# Substitutions in a minibinder against a CopC domain

The target is a CopC domain-containing protein from Acidobacteriaceae, and the sequence shown may be a single domain of it. The binding site spans the face of several β-strands and the neighbouring loops.

Target sequence: MFRLRTVALISLASVFSIPAFAHSKPKIMEPAANSTVEAPTELSVIFSEALDPKFSSLALTDEKGTVLSKAKTIADPANHMHLSLPLPKLAPGTYYVHWVSAAVDGHRMDGDYSFKVK

Starting binder sequence: QNESEFKLSEEEKERYRRLFERQFQDSLKRQPGLSPKERAKKRAGYGQAFLHFVAIIEEERRQ

Predicted structure:
């Protein structure tokens, strides 16, 4: 009984390897996702693939969904994977970063993450 | 220079607004089952993406 079960689990795991695709998604986020930090003056996000700056952007909202970001997203001319966004003064609370990415190969993605300000 | 020469016309803005609306709808298809609150947040993000795009294009025309 025990020998058959062990062999089957090992064989099944090796047969069903799923390839991971690295689309243009956040890799390095400052503030980091799910962190608690002193109020930042900007968002800085390094993506996994080079971006089309016209179609790639960051926005910040509070918990109610109110858009707080007034400045435009800055695409770093020295690093095409890097977006930044200047921020207004933030009170303590939870904030959501919304990102939209267009990779130069045409793939479009979006998502969100949060951080807290102490 | 005439400021209106660098601005997108309302017709141009409407064409791009429809483009970003399509991108928003495509994103909803990739993430089925979002709550109304989550969908509203995603829509706000795409609204900002549209405004960002318009700002970039108008600045490029100015230069």
């Amino acid at each position: 009984m025990f020998r058959l079960r062990t062999v089957a689990l090992i064989s099944l795991a090796s047969v069903f390897s799923i390839p991971a695709f690295a689309h243009s998604k956040p890799k390095i986020m400052e503030p980091a996702a799910n962190s608690t930090v002193e109020a930042p003056t900007e968002l800085s996000v390094i993506f996994s693939e080079a971006l089309d700056p016209k179609f790639s952007s960051l926005a910040l909202t509070d918990e109610k969904g109110t858009v707080l970001s007034k400045a435009k997203t800055i695409a770093d001319p020295a690093n095409h994977m890097h977006l930044s966004l200047p921020l207004p003064k933030l009170a303590p609370g939870t904030y959501y970063v919304h990102w939209v990415s267009a990779a130069v190969d045409g793939h479009r993605m979006d998502g969100d993450y949060s951080f807290k300000v102490k | 220079q005439n400021e209106s020469e660098f601005k997108l016309s309302e017709e141009e803005k409407e064409r791009y607004r429809r483009l970003f609306e399509r991108q928003f709808q495509d994103s909803l298809k990739r993430q089925p089952g979002l709550s109304p609150k989550e969908r509203a947040k995603k829509r706000a993000g795409y609204g900002q993406a549209f405004l960002h795009f318009v700002a970039i294009i108008e600045e490029e025309r100015r230069q």

The 63-residue binder meets this site through its helices 2 and 3. Each mutant is made from the best design so far, called the template, and compared with it. All structures and binding effects are model predictions, and experiments might show otherwise.

## 1. Leu19→Phe, Ala49→Pro and Glu60→Arg

Leu19, in helix 2, rests on target Phe55. In helix 3, Ala49 touches target Val100 and Glu60 forms a salt bridge with target Lys54. The three substitutions together are predicted to reduce binding greatly.

The mutant cannot be placed reliably on the target. Proline may disrupt the helix and arginine may repel Lys54, but the individual effects cannot be separated.

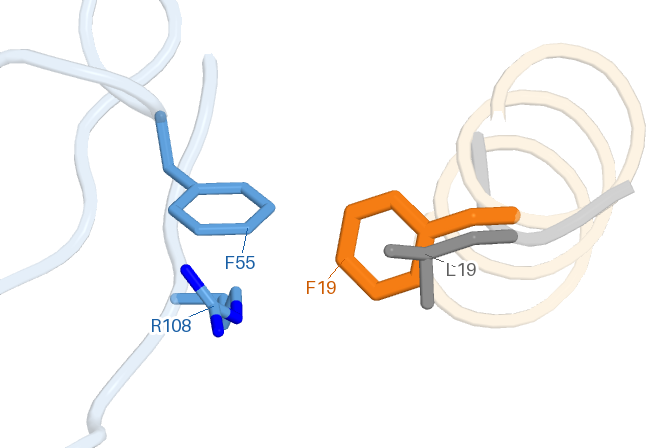
Leu19→Phe, overlaid on the template's pose near target Phe55 and Arg108, with the old side chain gray, the new one orange and target residues blue. Each close-up shows one of several predicted models, with close polar atoms joined by dashes; only those that persist from model to model count as bonds in the text.

## 2. Lys42→Glu

Lys42, in helix 3, forms a salt bridge with target Asp110. On this prediction, Lys42→Glu would make binding much weaker.

No dependable binding arrangement emerges. Reversing the charge probably turns attraction to Asp110 into repulsion.

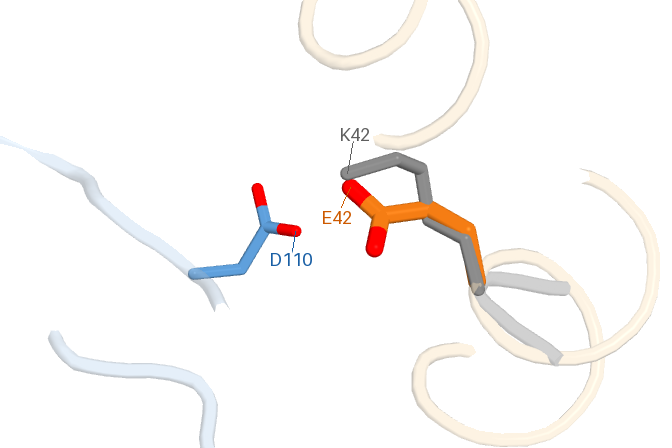
Lys42→Glu, overlaid on the template's pose beside target Asp110.

## 3. His52→Asn

His52, in helix 3, hydrogen-bonds to the backbone of target Pro53 and Ser56 and lies against target Ser57 and Thr73. In the His52→Asn mutant, predicted recognition of the target is better.

Asparagine stays against Ser57 but bonds instead to the backbone of Thr73. Its compact amide may fit between these loops more easily than a ring. This mutant becomes the template.

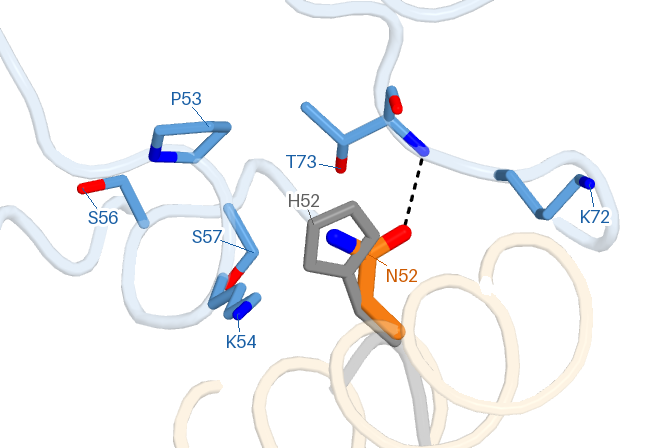
His52→Asn among target Pro53, Ser56, Ser57 and Thr73.

## 4. Gln23→Met, Gln31→His and Ala55→Lys

Gln23, in helix 2, lies against target Arg108 and hydrogen-bonds to it. Gln31, in a loop, grazes target Asp110, and Ala55, in helix 3, touches target Lys72. What this combination does, in the model, is boost binding.

Met23 keeps the packing on Arg108 without the hydrogen bond. His31 bonds to the side chain and backbone of Asp110, while Lys55 retains contact with Lys72 and bonds to the backbone of target Lys70. Elsewhere, binder Lys41 trades a salt bridge with target Asp112 for contact with target Glu63. The added polar contacts may help, but no single substitution can be credited. All three enter the template.

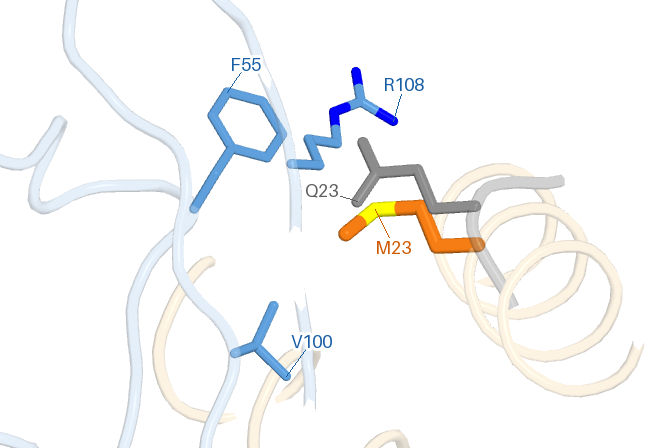
Gln23→Met near target Phe55, Val100 and Arg108.

## 5. Gly45→Leu

Gly45, in helix 3, makes only glancing contact with target Ala59 and His98. On this prediction, Gly45→Leu would make binding weaker.

Leucine packs against His98, but binder Lys41 loses target Glu63 and Tyr96. The added bulk probably shifts the helix on the sheet.

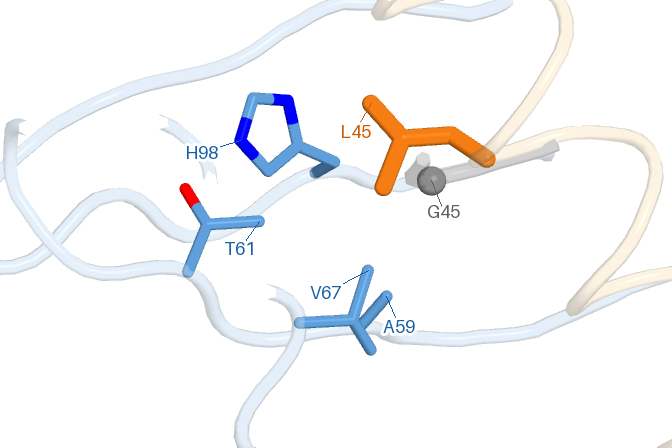
Gly45→Leu beside target Ala59, Thr61, Val67 and His98.

## 6. Phe20→Leu

Phe20, in helix 2, packs against target Phe55. In the Phe20→Leu mutant, predicted recognition is far poorer.

The model finds no convincing placement for the binder. Leucine is also hydrophobic, so the ring's reach or flat shape is probably what matters.

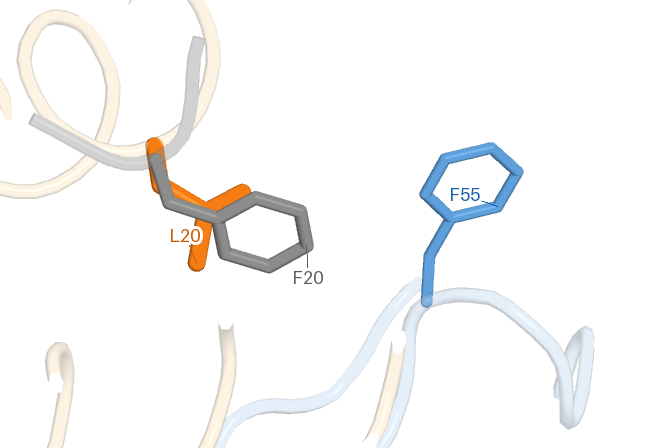
Phe20→Leu beside target Phe55.

## 7. Lys41→Arg

Lys41, in helix 3, hydrogen-bonds to the backbone of target Glu63 and lies against that residue and target Tyr96. The predicted effect of Lys41→Arg is to boost binding.

Arginine keeps these contacts and adds target Gly65, while binder Lys37 gains a salt bridge with Glu63. The broad guanidinium group may hold this loop more securely. Arg41 joins the template.

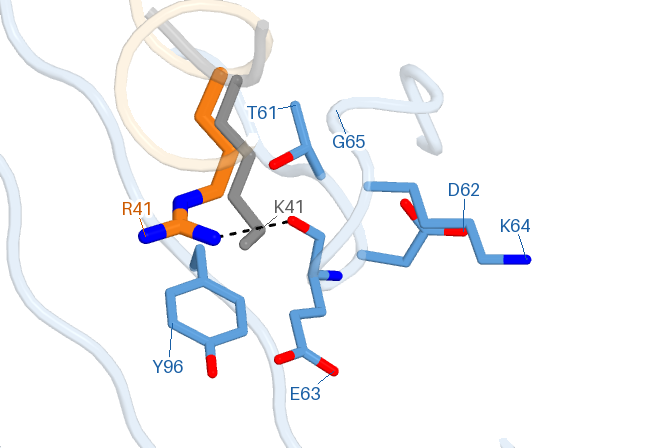
Lys41→Arg with target Glu63, Gly65 and Tyr96.

## 8. Arg41→Ala

Arg41 spans target Glu63, Gly65 and Tyr96 and bonds to the Glu63 backbone. On this prediction, Arg41→Ala would make binding much weaker.

Alanine only brushes target Thr61 and His98, and binder Lys37 loses its salt bridge. A methyl group is apparently too short to secure the loop.

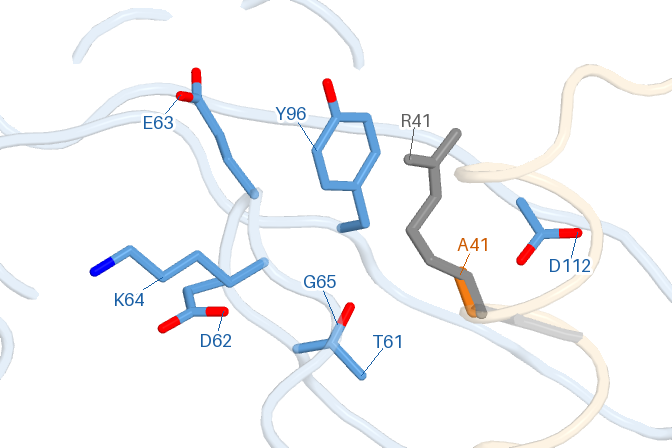
Arg41→Ala near target Thr61, Glu63, Gly65 and Tyr96.

## 9. Lys37→Arg

Lys37, in helix 3, lies against target Glu63 and pairs with its charge. In the Lys37→Arg mutant, predicted recognition is essentially intact.

Arginine preserves the salt bridge and also reaches target Lys64, where repulsion between like charges may offset the extra packing. The template retains lysine.

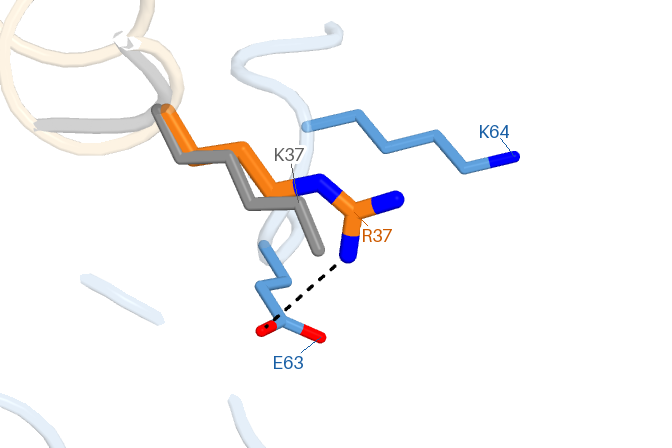
Lys37→Arg beside target Glu63 and Lys64.

## 10. Phe53→Tyr, Lys55→Ile and Glu59→Asp

All three positions lie in helix 3. Phe53 packs on target Lys54 and Phe55, Lys55 touches target Lys72 and bonds to the backbone of target Lys70, and Glu59 has no persistent target contact. What these substitutions do, in the model, is reduce binding sharply.

Tyr53 keeps only Phe55, Ile55 scarcely reaches Lys72, and Asp59 remains unengaged. Binder Leu19 and Phe20 also leave Phe55. Disruption of this hydrophobic cluster is a plausible cause, though no one substitution can be blamed.

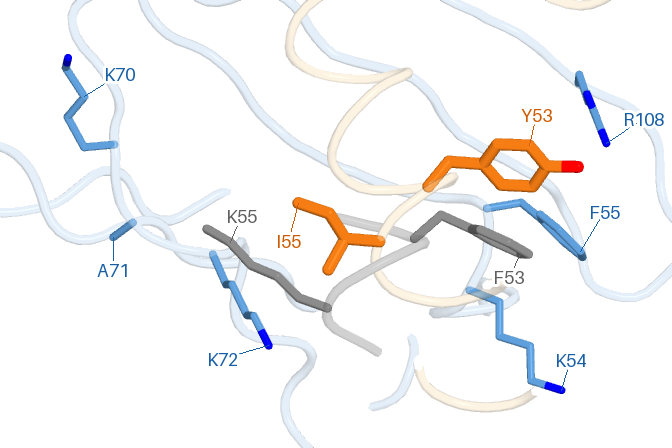
Phe53→Tyr and Lys55→Ile near target Lys54, Phe55, Lys70 and Lys72.

## 11. Ala40→Leu, Arg41→Ile and Asn52→His

Along helix 3, Ala40 grazes target Lys64 and Gly65, Arg41 holds target Glu63, Gly65 and Tyr96, and Asn52 bonds to the backbone of target Thr73. On this prediction, the combination would make binding much weaker.

Leu40 packs on Gly65, Ile41 keeps only Tyr96, and His52 resumes its original contacts. Losing the bonds to the Glu63 and Thr73 backbones may contribute, consistent with mutants 3 and 8, but the effects are not isolated here.

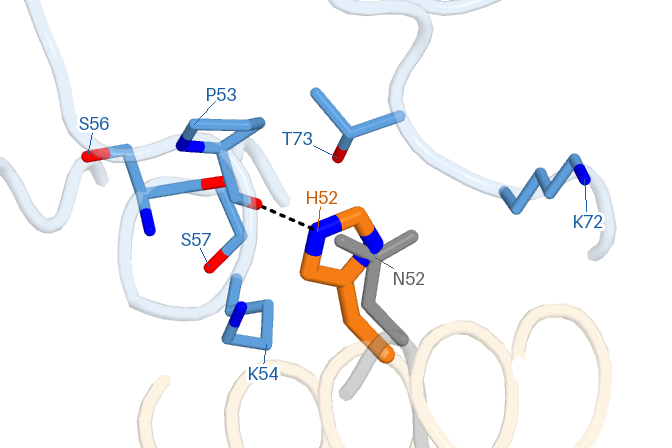
Asn52→His among target Pro53, Ser56, Ser57 and Thr73.

## 12. Ser27→Asn

Ser27, in helix 2, hydrogen-bonds to target Asp110. In the Ser27→Asn mutant, predicted recognition is far poorer.

Asparagine also bonds to Asp110, although binder Met23 loses target Arg108. The larger side chain may displace the helix, but the contacts do not explain so large a loss.

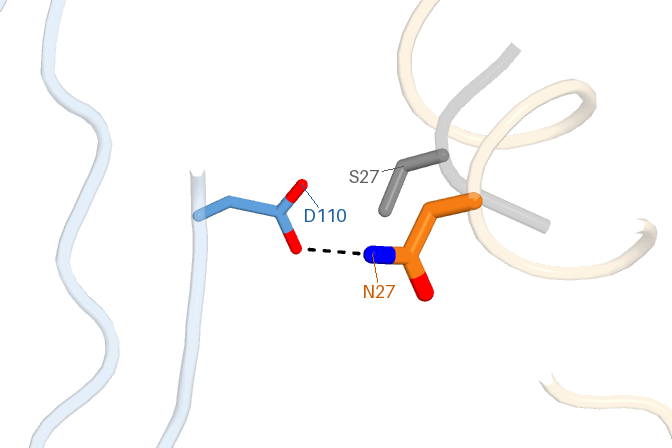
Ser27→Asn beside target Asp110.

## 13. Phe20→Leu in the Arg41 template

Phe20 still rests on target Phe55, and the template now carries Arg41. The predicted effect of Phe20→Leu is to reduce binding.

The penalty is milder than in mutant 6, and the binder remains in place, but leucine makes no lasting target contact. This supports the inference that it cannot match the ring's reach.

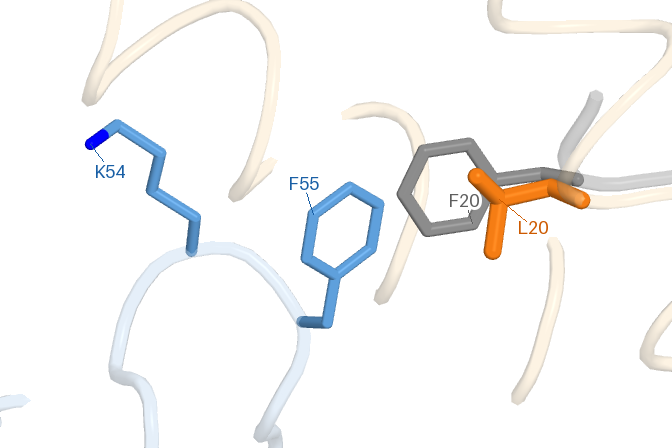
Phe20→Leu near target Lys54 and Phe55.

## 14. Ala44→Tyr

Ala44, in helix 3, lightly touches target Thr61, Gly65 and Val67. On this prediction, Ala44→Tyr would make binding much weaker.

Tyrosine packs on Thr61 and Val67, but binder Lys37 loses its salt bridge with target Glu63, and binder Arg41 loses its bond to that residue's backbone. The ring probably wedges helix and loop apart, costing more than its own contacts supply.

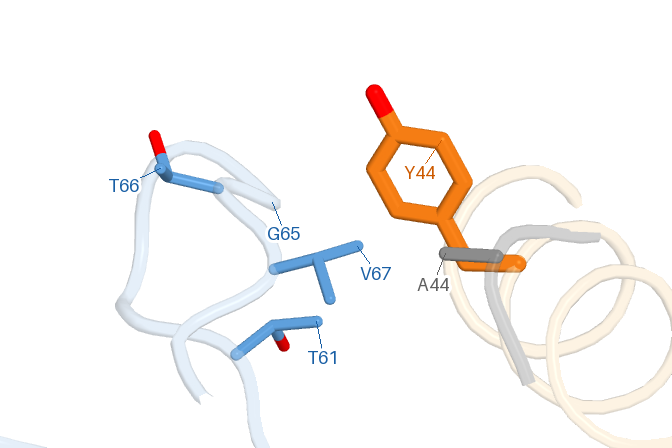
Ala44→Tyr against target Thr61, Gly65 and Val67.

## 15. Ala40→Ser

Ala40 sits at the edge of the interface, just touching target Lys64 and Gly65. In the Ala40→Ser mutant, predicted recognition is about the same.

Serine adds a hydrogen bond to the Lys64 backbone, perhaps merely replacing one that water would make. The template keeps alanine.

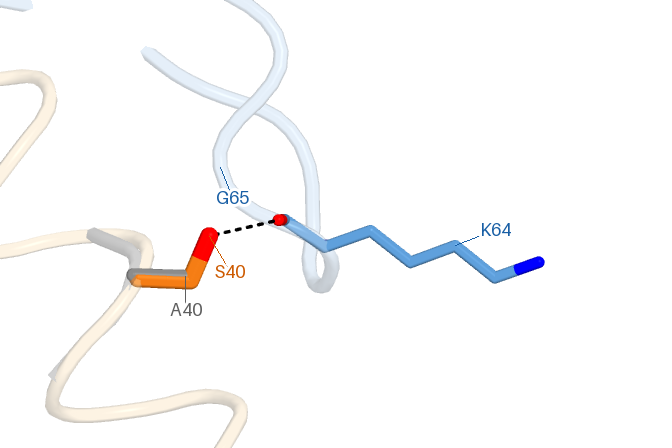
Ala40→Ser beside target Lys64 and Gly65.

## 16. Glu60→Leu

Glu60, near the end of helix 3, forms a salt bridge with target Lys54. What Glu60→Leu does, in the model, is reduce binding.

Leucine hardly reaches Lys54, and binder Ile57 also loses contact with it. The charge pair probably positions the lysine for its hydrophobic neighbours.

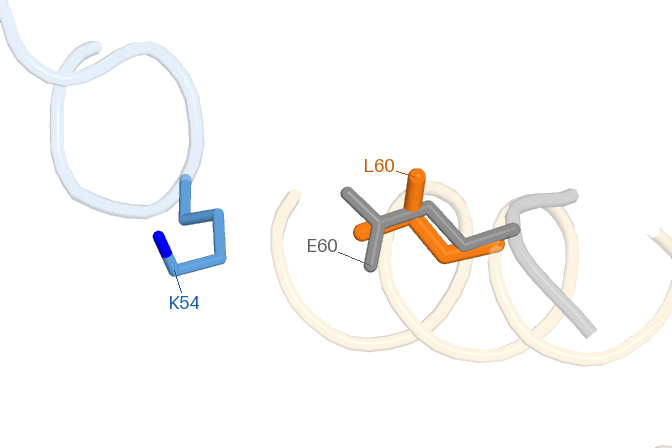
Glu60→Leu beside target Lys54.

## 17. Gly45→His

Gly45 faces the sheet near target Ala59 and His98. On this prediction, Gly45→His would make binding much weaker.

No reliable complex is obtained. Since both a greasy side chain and a polar ring fare poorly here, lack of space is the likely explanation.

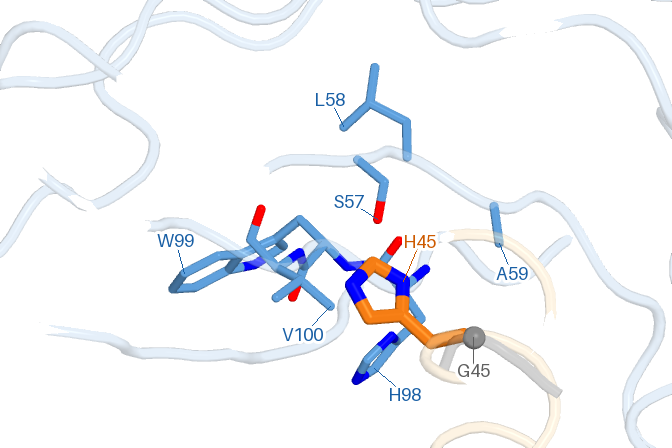
Gly45→His, overlaid on the template's pose near target Ser57, Ala59, His98 and Val100.

## 18. Asn52→Arg

Asn52 lies against target Thr73 and bonds to its backbone. In the Asn52→Arg mutant, predicted recognition is far poorer.

The binder's position becomes uncertain. Arginine may be too long for a spot where asparagine outperforms histidine, and nearby target lysines may repel it.

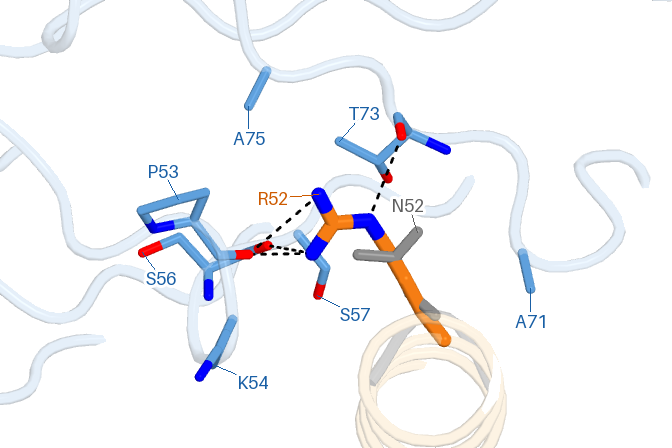
Asn52→Arg near target Lys54, Ser56, Ser57 and Thr73.

## 19. Arg41→Phe

Arg41 lies across target Glu63, Gly65 and Tyr96, bonding to the Glu63 backbone. The predicted effect of Arg41→Phe is to reduce binding.

Phenylalanine packs on Tyr96 and target His98, but neither it nor binder Lys37 holds Glu63. Aromatic packing may explain why the loss is smaller than with alanine, yet it apparently cannot replace a long, positively charged hydrogen-bond donor.

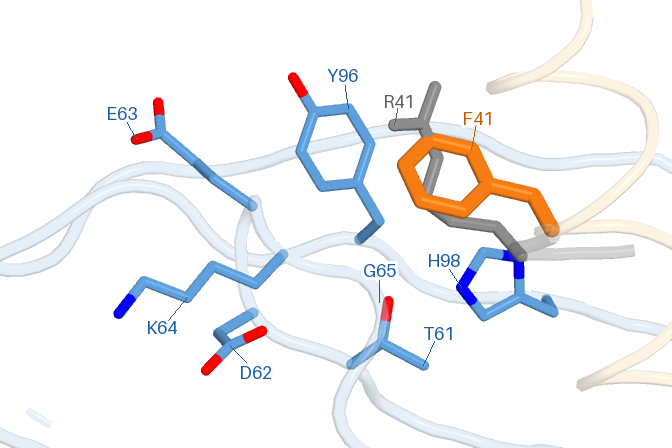
Arg41→Phe with target Glu63, Gly65, Tyr96 and His98.

## What the predictions favor

The best design is mutant 7, which carries Gln23→Met, Gln31→His, Lys41→Arg, His52→Asn and Ala55→Lys. Its interface is modelled with confidence, and its predicted binding is far better than that of the starting design.

Final binder sequence: QNESEFKLSEEEKERYRRLFERMFQDSLKRHPGLSPKERARKRAGYGQAFLNFVKIIEEERRQ

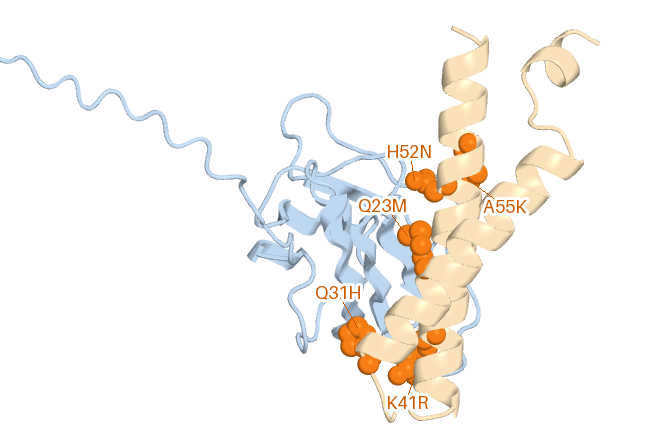
The final complex, with the target pale blue, the binder pale orange and the side chains that differ from the start shown as orange spheres.

Around target Phe55, the predictions favor a hydrophobic cluster of binder Leu19, Phe20, Met23 and Phe53, with phenylalanine preferred over leucine at position 20. The adjacent target Lys54 is met by binder Phe53, Ile56 and Ile57 and by the negative charge of Glu60.

The target's acidic residues call for positive charges and hydrogen-bond donors. Asp110 is surrounded by binder Ser27, Arg30, His31, Lys42 and Tyr46. The Glu63 loop is best served by arginine at binder position 41, with either lysine or arginine at 37. At binder position 52, a compact amide suits the backbone of target Thr73.

Where helix 3 passes close to the target, the predictions favor small residues: Gly45, Ala44, and alanine or serine at position 40. The changes to avoid are added bulk at binder positions 27, 44, 45 and 52, a negative charge at 42, and loss of the charged side chains at 41 and 60.